# Editing a minibinder against RimM

The target is ribosome maturation factor RimM.

Target sequence: MRCLFRTIARIVKTHGSKGEVVAVAPRGLPFCLQAGLEVAIVPPSLDRDRFCLVESVSSERDRAAIIGFSGIHDLDAADSIVGCQVLASREDLALGSEFATLEELEGREVLDQHHGLLGTLIAIEETPAHPLWVVRDRNGRDILIPAVSAIILHVPDSGALEVSIPDGLLDLGANS

Starting binder: MTVKEYYKKFLKLYKELTEKYPDSRKKQKHLEVSKFELRQALRANDLKQFKFHMKYLIKYFRKYDPDISFN

Predicted starting complex, target first:
Amino acid sequence: MRCLFRTIARIVKTHGSKGEVVAVAPRGLPFCLQAGLEVAIVPPSLDRDRFCLVESVSSERDRAAIIGFSGIHDLDAADSIVGCQVLASREDLALGSEFATLEELEGREVLDQHHGLLGTLIAIEETPAHPLWVVRDRNGRDILIPAVSAIILHVPDSGALEVSIPDGLLDLGANS
Amino acid sequence: MTVKEYYKKFLKLYKELTEKYPDSRKKQKHLEVSKFELRQALRANDLKQFKFHMKYLIKYFRKYDPDISFN
Repeated sequence: MRCLFRTIARIVKTHGSKGEVVAVAPRGLPFCLQAGLEVAIVPPSLDRDRFCLVESVSSERDRAAIIGFSGIHDLDAADSIVGCQVLASREDLALGSEFATLEELEGREVLDQHHGLLGTLIAIEETPAHPLWVVRDRNGRDILIPAVSAIILHVPDSGALEVSIPDGLLDLGANS
Repeated sequence: MTVKEYYKKFLKLYKELTEKYPDSRKKQKHLEVSKFELRQALRANDLKQFKFHMKYLIKYFRKYDPDISFN
């Protein structure tokens, strides 16, 4: 099984003197940090394991919270991770398939249950409401598919991505 | 050597390490995080960032293969 990692937060400052930090989730992603989650802190220190556990989450609001990490228990250690990204494995996250990353999906064929093969996934664009899958058809035209749970049916470990797009979505390109 | 050329060499090492340690989830996690970091360095065309992450990767795997090197 492939261990795919994605950024789920960025560390923006220290909090207190006992190793806690303030972490902020990326725009368009729900806040995913919770106690017990294994994460990688990037860039790593050469003297520290890049993987640690989330020990505590407090004061969560507006996609930010105060986080305690295993092994980071004083101000010097906390200061050393300010500006770092926090990564987690997709397997360990309770995220719907619509939040899959481009690194997971790039180059995969996209099959619609009614229209068959739509094309190949080439990009994922972020919007305030939801991600957009950019699917390039065999004619080189781009189909923009909202990555929402109603449309994204199945994202297997390998092979084709399964979707159910509304008929109107394809017709927009033809009628515009 | 460019960051792009270094990244292509990394991909060969990545394949070799993946095949050498197929049953170690811990090693696969390290490889995948390193690949994420090295792709960021490639996108930024940042050789210093690339070399730092390669040094970290090699240091980690040297525990299991003392002769491992990159270049």

Every structure and binding outcome here is a prediction, with no experimental measurement behind it.

## Round 1: Phe36Ile/Glu37Asp

Problem: In the starting binder, our first parent sequence, helix 2 sets Phe36 against target Leu87, while Glu37 touches target Val42 and forms a salt bridge with target Arg50. Would dropping Phe36Ile/Glu37Asp mean missing a better binder?

Solution: No, drop it; predicted binding declines. Ile36 only grazes target Phe5 and Leu87, Asp37 keeps just the salt bridge, and hydrogen bonds from binder His30 and Gln40 disappear. Shortening both side chains may loosen this parent sequence's fit.

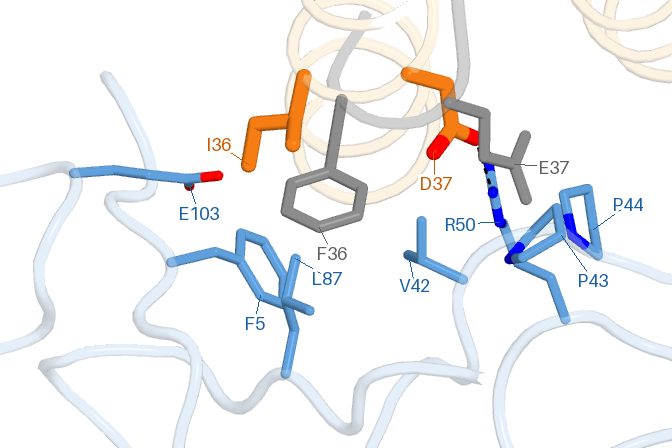
Phe36Ile/Glu37Asp near target Val42, Arg50 and Leu87, with old side chains gray, new ones orange and target residues blue. Each close-up shows one of several predicted models, with close polar atoms joined by dashes; some don't hold up in repeat predictions, and the text doesn't count them.

## Round 2: Arg39Asp/Phe52Leu

Problem: Binder Arg39 pairs with target Glu106, and Phe52, on helix 3, rests on target Pro44 and Leu46. Should I expect Arg39Asp/Phe52Leu to leave binding intact, or change it?

Solution: The prediction changes greatly for the worse, with no reliable bound arrangement. Charge reversal and a smaller hydrophobic side chain could both contribute.

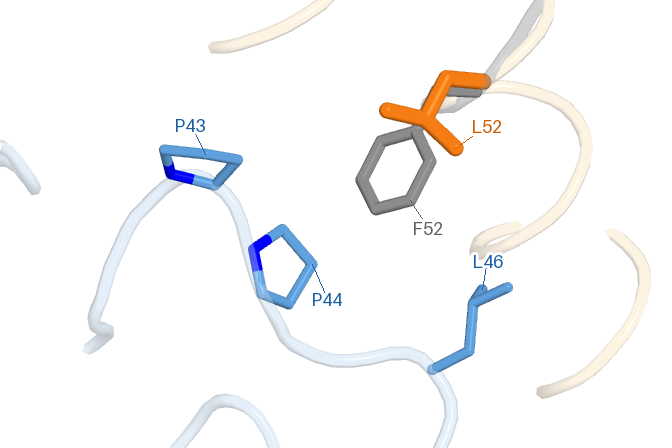
Phe52Leu overlaid on the earlier pose, beside target Pro43, Pro44 and Leu46.

## Round 3: Val33Trp/Phe52Trp

Problem: Binder Val33 nestles among target Phe5, Ala40, Arg50 and Phe51, while Phe52 meets target Pro44 and Leu46. Is Val33Trp/Phe52Trp likely to make the binder stickier?

Solution: No, it is predicted to be far less sticky, and its placement is uncertain. Tryptophan may be too bulky for one or both sites.

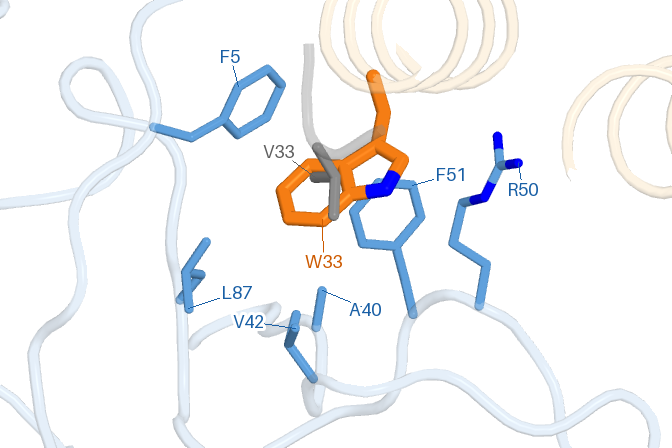
Val33Trp among target Phe5, Ala40, Arg50 and Phe51.

## Round 4: Glu37Arg/Gln40Asp/Lys59Thr

Problem: Binder Glu37 pairs with target Arg50, while Gln40 and Lys59 hydrogen-bond to the target's Gln85 and Leu46 backbone, respectively. Is Glu37Arg/Gln40Asp/Lys59Thr stronger or weaker than the parent sequence?

Solution: Much weaker, by prediction, and no trustworthy complex emerges. Facing target Arg50 with another arginine plausibly turns attraction into repulsion, though the other edits may hurt too.

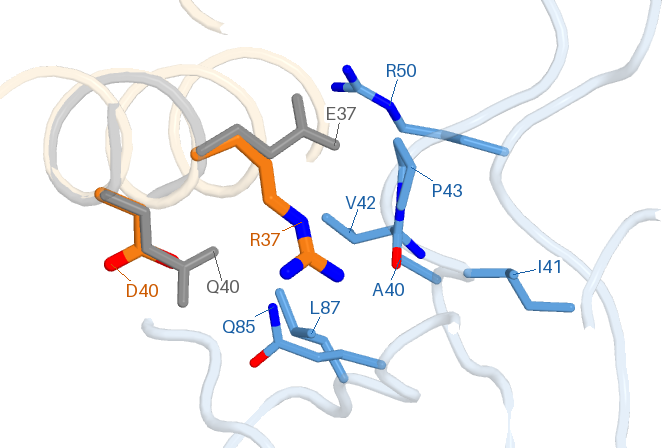
Glu37Arg/Gln40Asp overlaid on the earlier pose, near target Val42, Arg50 and Gln85.

## Round 5: Glu37Met/Tyr56Phe

Problem: Binder Glu37 bridges to target Arg50, and Tyr56 lies along a target loop, hydrogen-bonding to its backbone at Arg48 and Arg50. I'm tempted to drop Glu37Met/Tyr56Phe. Would I miss a better binder?

Solution: No, computed binding declines. Both replacements preserve the packing, but methionine lacks the charge and phenylalanine the hydroxyl. Their polar contacts vanish, along with a hydrogen bond from binder His30, suggesting that shape alone is insufficient here.

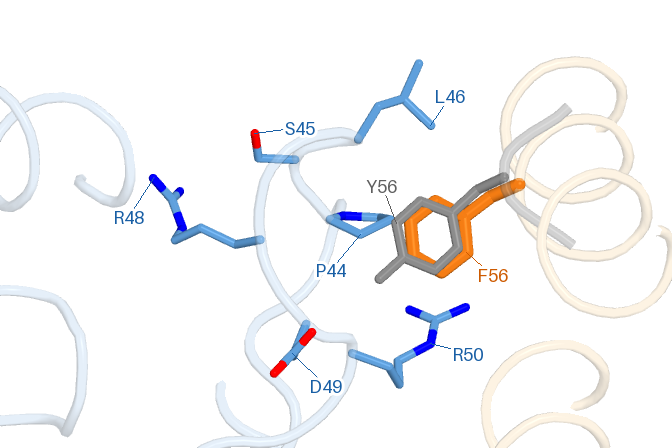
Tyr56Phe beside target Pro44, Leu46, Arg48 and Arg50.

## Round 6: Ser34Lys/Phe36Tyr/Glu37Gln

Problem: Binder Ser34 and Glu37 both make polar contacts with target Arg50, and Phe36 touches target Leu87. Should Ser34Lys/Phe36Tyr/Glu37Gln preserve binding or change it?

Solution: Predicted binding changes sharply for the worse, leaving no dependable structure to inspect. Adding a positive charge while removing a negative one probably makes a poor home for target Arg50.

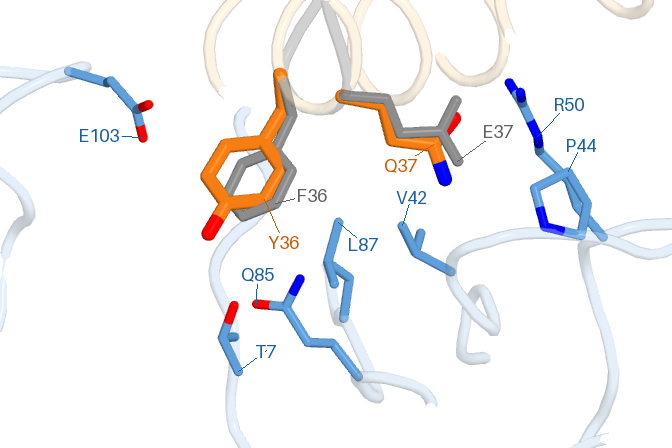
Phe36Tyr/Glu37Gln overlaid on the earlier pose, near target Val42, Arg50 and Leu87.

## Round 7: Glu37Pro/Lys59Ala

Problem: Binder Glu37 contacts target Val42 and Arg50, and Lys59 bonds to the backbone of target Leu46. Is Glu37Pro/Lys59Ala likely to be stickier?

Solution: No, it is expected to be much less sticky. Pro37 still touches target Val42 but makes no salt bridge, and Ala59 has no lasting contact. Binder His30 and Gln40 also lose hydrogen bonds, perhaps because proline distorts helix 2.

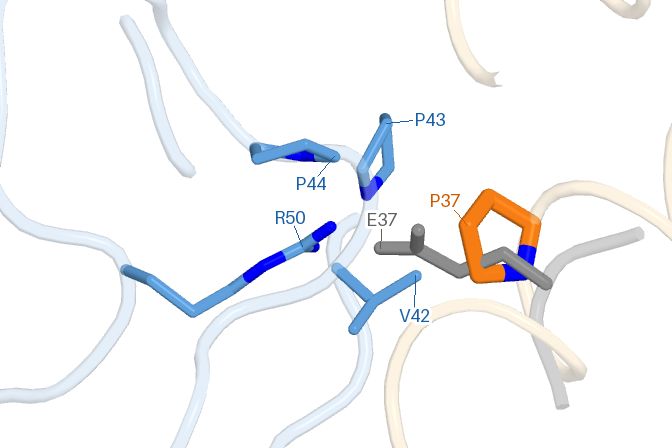
Glu37Pro beside target Val42 and Arg50.

## Round 8: Arg25Trp/Val33Leu

Problem: Binder Arg25, on helix 2, pairs with target Glu91, and Val33 sits among target Phe5, Ala40, Arg50 and Phe51. Is Arg25Trp/Val33Leu a stronger or weaker binder than the parent sequence?

Solution: Weaker, as modelled. Leu33 keeps the same neighbors, whereas Trp25 merely brushes target Met1. The lost salt bridge is a likely cost, though leucine's extra bulk may also matter.

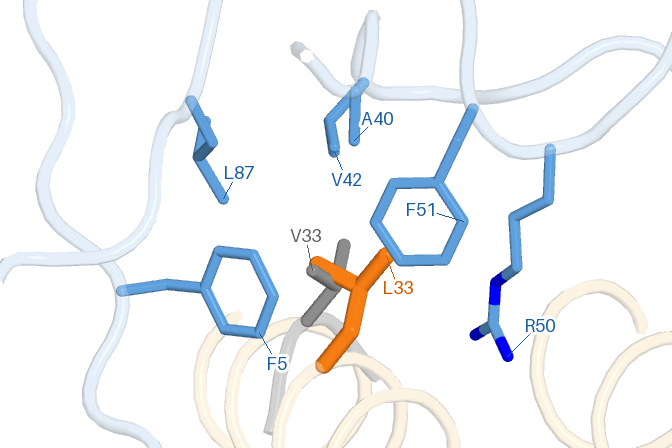
Val33Leu among target Phe5, Ala40, Arg50 and Phe51.

## Round 9: Lys29Arg/His30Tyr

Problem: Binder Lys29 lies against target Cys3, Phe5 and Phe51 and pairs with target Glu38. Binder His30 touches target Arg50 and Phe51. Would skipping Lys29Arg/His30Tyr mean missing a better binder?

Solution: No, it is predicted to bind about the same, so the parent sequence stays. Arg29 adds salt bridges to target Glu91 and Asp92 but leaves Cys3. Tyr30 loses target Phe51 and a backbone hydrogen bond with Arg50. Gains and losses may cancel.

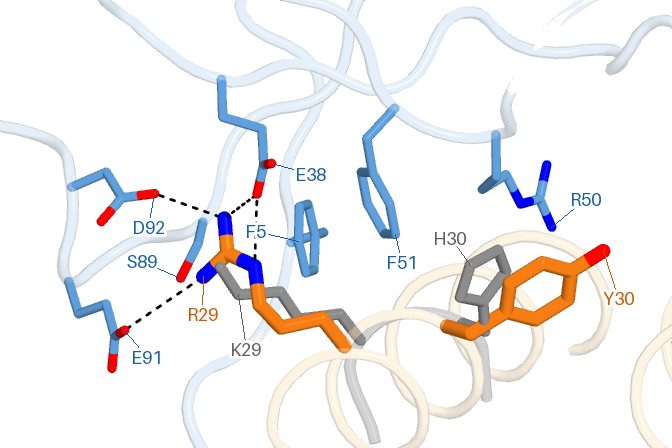
Lys29Arg/His30Tyr near target Glu38, Arg50, Glu91 and Asp92.

## Round 10: Arg25Tyr/Arg43Lys

Problem: Binder Arg25 bridges to target Glu91, while Arg43 only skims target Glu103. Should I expect Arg25Tyr/Arg43Lys to leave binding intact, or change it?

Solution: Expect a change for the worse. Tyr25 leans on target Cys3, Lys43 finds no steady partner, and binder Gln40 loses its hydrogen bond. Binder Arg39 picks up target Glu103, but this apparently cannot offset the losses, which again include the bridge to target Glu91.

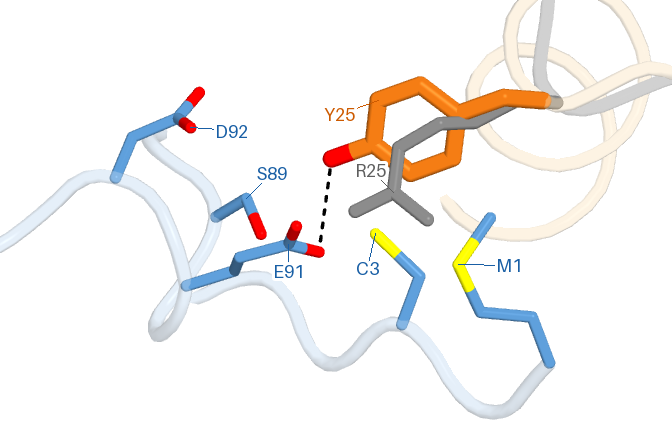
Arg25Tyr near target Cys3, Glu91 and Asp92.

## Round 11: Lys29Gln/Phe36Ile/Lys55Glu

Problem: Binder Lys29 pairs with target Glu38, Phe36 meets target Leu87, and Lys55, on helix 3, grazes target Leu46. Is Lys29Gln/Phe36Ile/Lys55Glu likely to make the binder stickier?

Solution: Yes, it is predicted to be stickier and becomes the parent sequence. Gln29 retains the packing against target Cys3, Phe5 and Phe51, Ile36 engages target Phe5 and Leu87, and Glu55 has no stable contact. Binder Lys26 takes over target Glu38, and binder Arg25 adds target Asp92. Ile36 sits more snugly than in round 1, so its value probably depends on the accompanying edits.

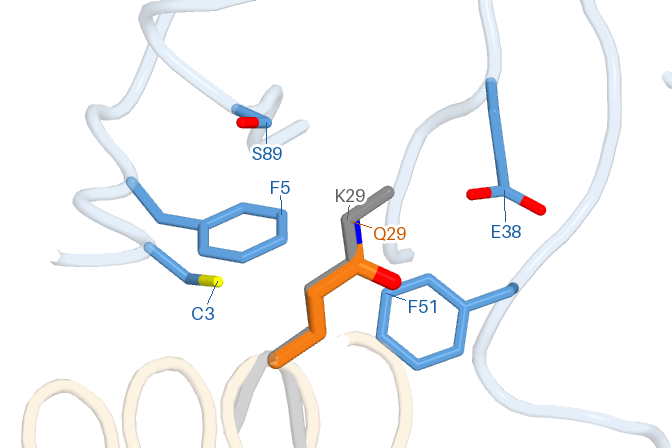
Lys29Gln near target Cys3, Phe5, Glu38 and Phe51, with the old binder overlaid on the new pose.

## Round 12: Arg25Lys/His53Ser

Problem: Binder Arg25 now pairs with target Glu91 and Asp92, and His53 rests on target Pro43. Is Arg25Lys/His53Ser stronger or weaker than the parent sequence?

Solution: Stronger in the prediction, so both edits carry forward. Lys25 keeps target Glu91 and touches Met1. Ser53 has no steady contact and binder His30 loses its hydrogen bonding, but binder Phe52, Glu55 and Tyr56 gain target Pro43, Leu46 and Ser45, respectively. The smaller serine may let helix 3 settle against that loop.

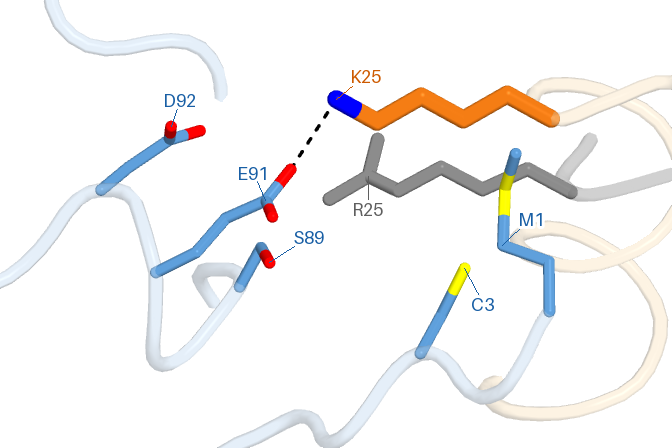
Arg25Lys near target Met1, Glu91 and Asp92.

## Round 13: His30Phe/Tyr56Asp

Problem: Binder His30 touches target Arg50 and Phe51, and Tyr56 covers target Pro44, Ser45, Leu46 and Arg50. If I drop His30Phe/Tyr56Asp, do I miss a better binder?

Solution: No, drop it; computed binding falls steeply, with no convincing placement. Aspartate cannot supply tyrosine's broad ring, a plausible cause, although the two edits cannot be separated.

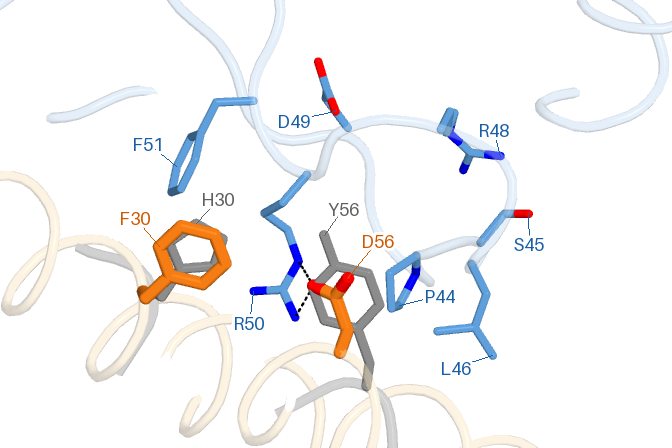
His30Phe/Tyr56Asp near target Pro44, Leu46, Arg50 and Phe51.

## Round 14: Lys26Arg/Glu37Asp

Problem: Binder Lys26 pairs with target Glu38 and touches Phe51. Binder Glu37 pairs with target Arg50 and touches Val42. Should Lys26Arg/Glu37Asp leave binding intact, or change it?

Solution: Predicted binding changes for the better, giving a new parent sequence. Both replacements keep their charges and partners, and binder Phe52 loses target Pro43, so the contacts do not explain the gain. Unlike in round 1, Asp37 reaches target Val42.

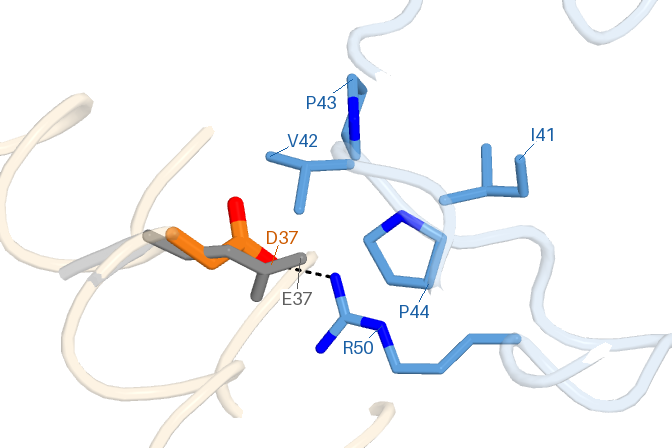
Glu37Asp beside target Val42 and Arg50.

## Round 15: Asp37Glu/Tyr56Arg

Problem: Binder Asp37 bridges to target Arg50, while Tyr56 bonds to that residue's backbone and lines its loop. Is Asp37Glu/Tyr56Arg likely to be stickier?

Solution: No, it is modelled as less sticky. Glu37 keeps the bridge. Arg56 touches target Pro44 and bonds to the target's Arg48 backbone, but covers less of the loop and brings positive charge near target Arg50. Repulsion and lost packing probably contribute.

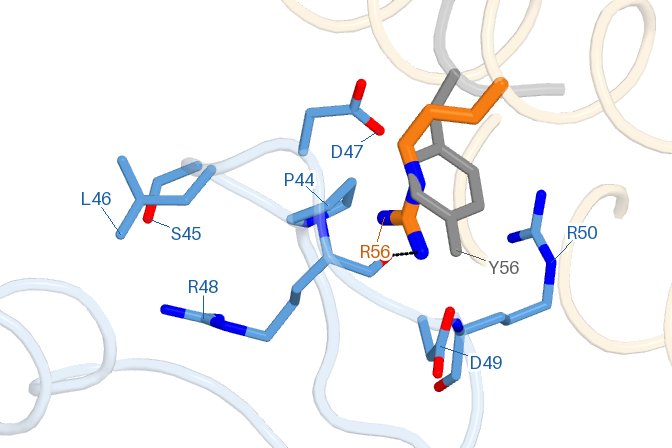
Tyr56Arg beside target Pro44, Arg48 and Arg50.

## Round 16: Ser34Thr/Lys59Trp

Problem: Binder Ser34 hydrogen-bonds to target Arg50, and Lys59 to the backbone of target Leu46. Is Ser34Thr/Lys59Trp stronger or weaker than the parent sequence?

Solution: Weaker, by prediction. Thr34 hardly reaches target Arg50, and Trp59 finds no regular partner. Losing both hydrogen bonds is the likely reason; threonine has a hydroxyl, but its branching may aim it poorly.

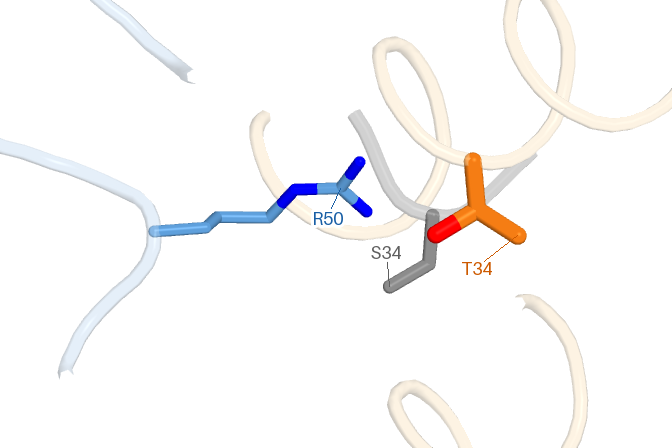
Ser34Thr beside target Arg50.

## Round 17: Gln29Glu/Arg43Lys

Problem: Binder Gln29 lies against target Cys3, Phe5 and Phe51, while Arg43 has no lasting contact. Would discarding Gln29Glu/Arg43Lys mean missing a better binder?

Solution: No, computed binding is about the same, and the parent sequence stays. Glu29 keeps target Phe5 and Phe51 while sitting near the target's acidic Glu38 and Glu91. Packing may matter more than charge at this position.

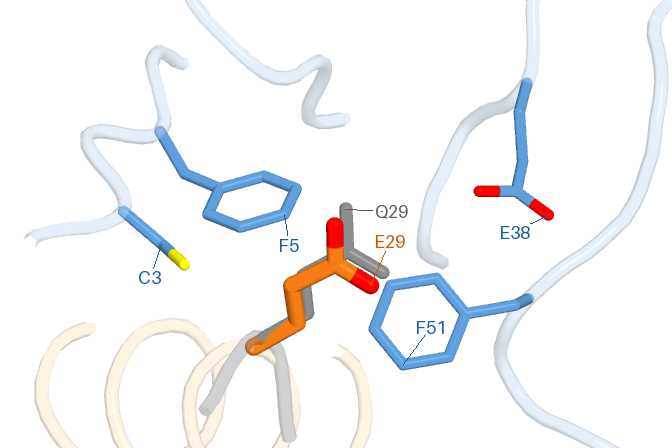
Gln29Glu near target Cys3, Phe5, Glu38 and Phe51.

## Round 18: Ser34Asp/Asp37Leu/Arg43Asp

Problem: Binder Ser34 and Asp37 both hold target Arg50, and binder Arg43 has no steady partner. Should I expect Ser34Asp/Asp37Leu/Arg43Asp to preserve binding or change it?

Solution: Expect a large change for the worse. Asp34 takes over the salt bridge, Leu37 touches target Val42, and Asp43 stays unengaged. Packing against target Ala40, Ser45 and Leu46 thins despite new contacts elsewhere. Moving the acid may shift the fit, though the contacts hardly explain so large a drop.

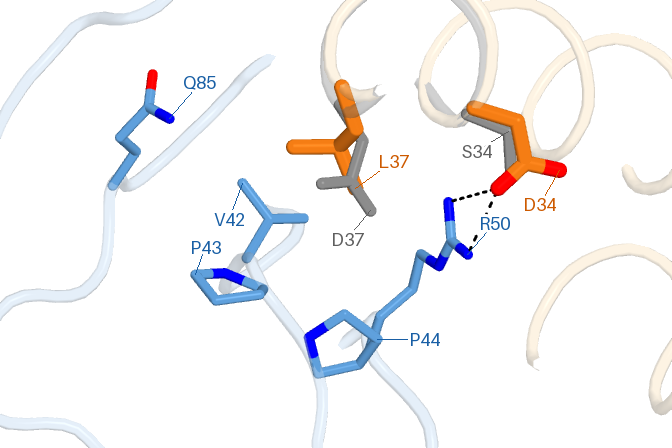
Ser34Asp/Asp37Leu near target Val42 and Arg50.

## The resulting design

The best design is the round 14 variant, predicted to bind far better than the start, with a confidently modelled interface. It carries Arg25Lys/Lys26Arg/Lys29Gln/Phe36Ile/Glu37Asp/His53Ser/Lys55Glu.

Final binder: MTVKEYYKKFLKLYKELTEKYPDSKRKQQHLEVSKIDLRQALRANDLKQFKFSMEYLIKYFRKYDPDISFN

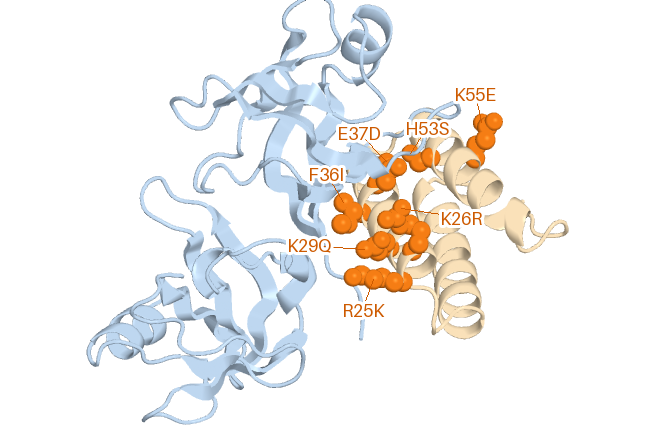
The final complex, with the target pale blue, the binder pale orange and side chains that differ from the start as orange spheres.

## What RimM wants from a binder

Every round combines edits, so preferences at single positions are inferences. Above all, the predictions favor surrounding target Arg50 with binder Ser34, an acid at 37, and Tyr56, which offers both a ring for packing and a hydroxyl for the target's backbone.

On binder helix 2, they favor compact hydrophobic side chains, Val33 and, in the right company, Ile36, against target Phe5 and its neighbors. Positive charges at binder positions 25 and 26 suit target Glu91 and Glu38, while position 29 accepts long side chains of varied charge. On helix 3, they favor Phe52 and Lys59 along the target loop, possibly helped by a small residue at 53.

The predictions disfavor variants with aromatics at binder position 25, extra bulk at 33, a replacement for Ser34, no acid at 37, or a charge at 56.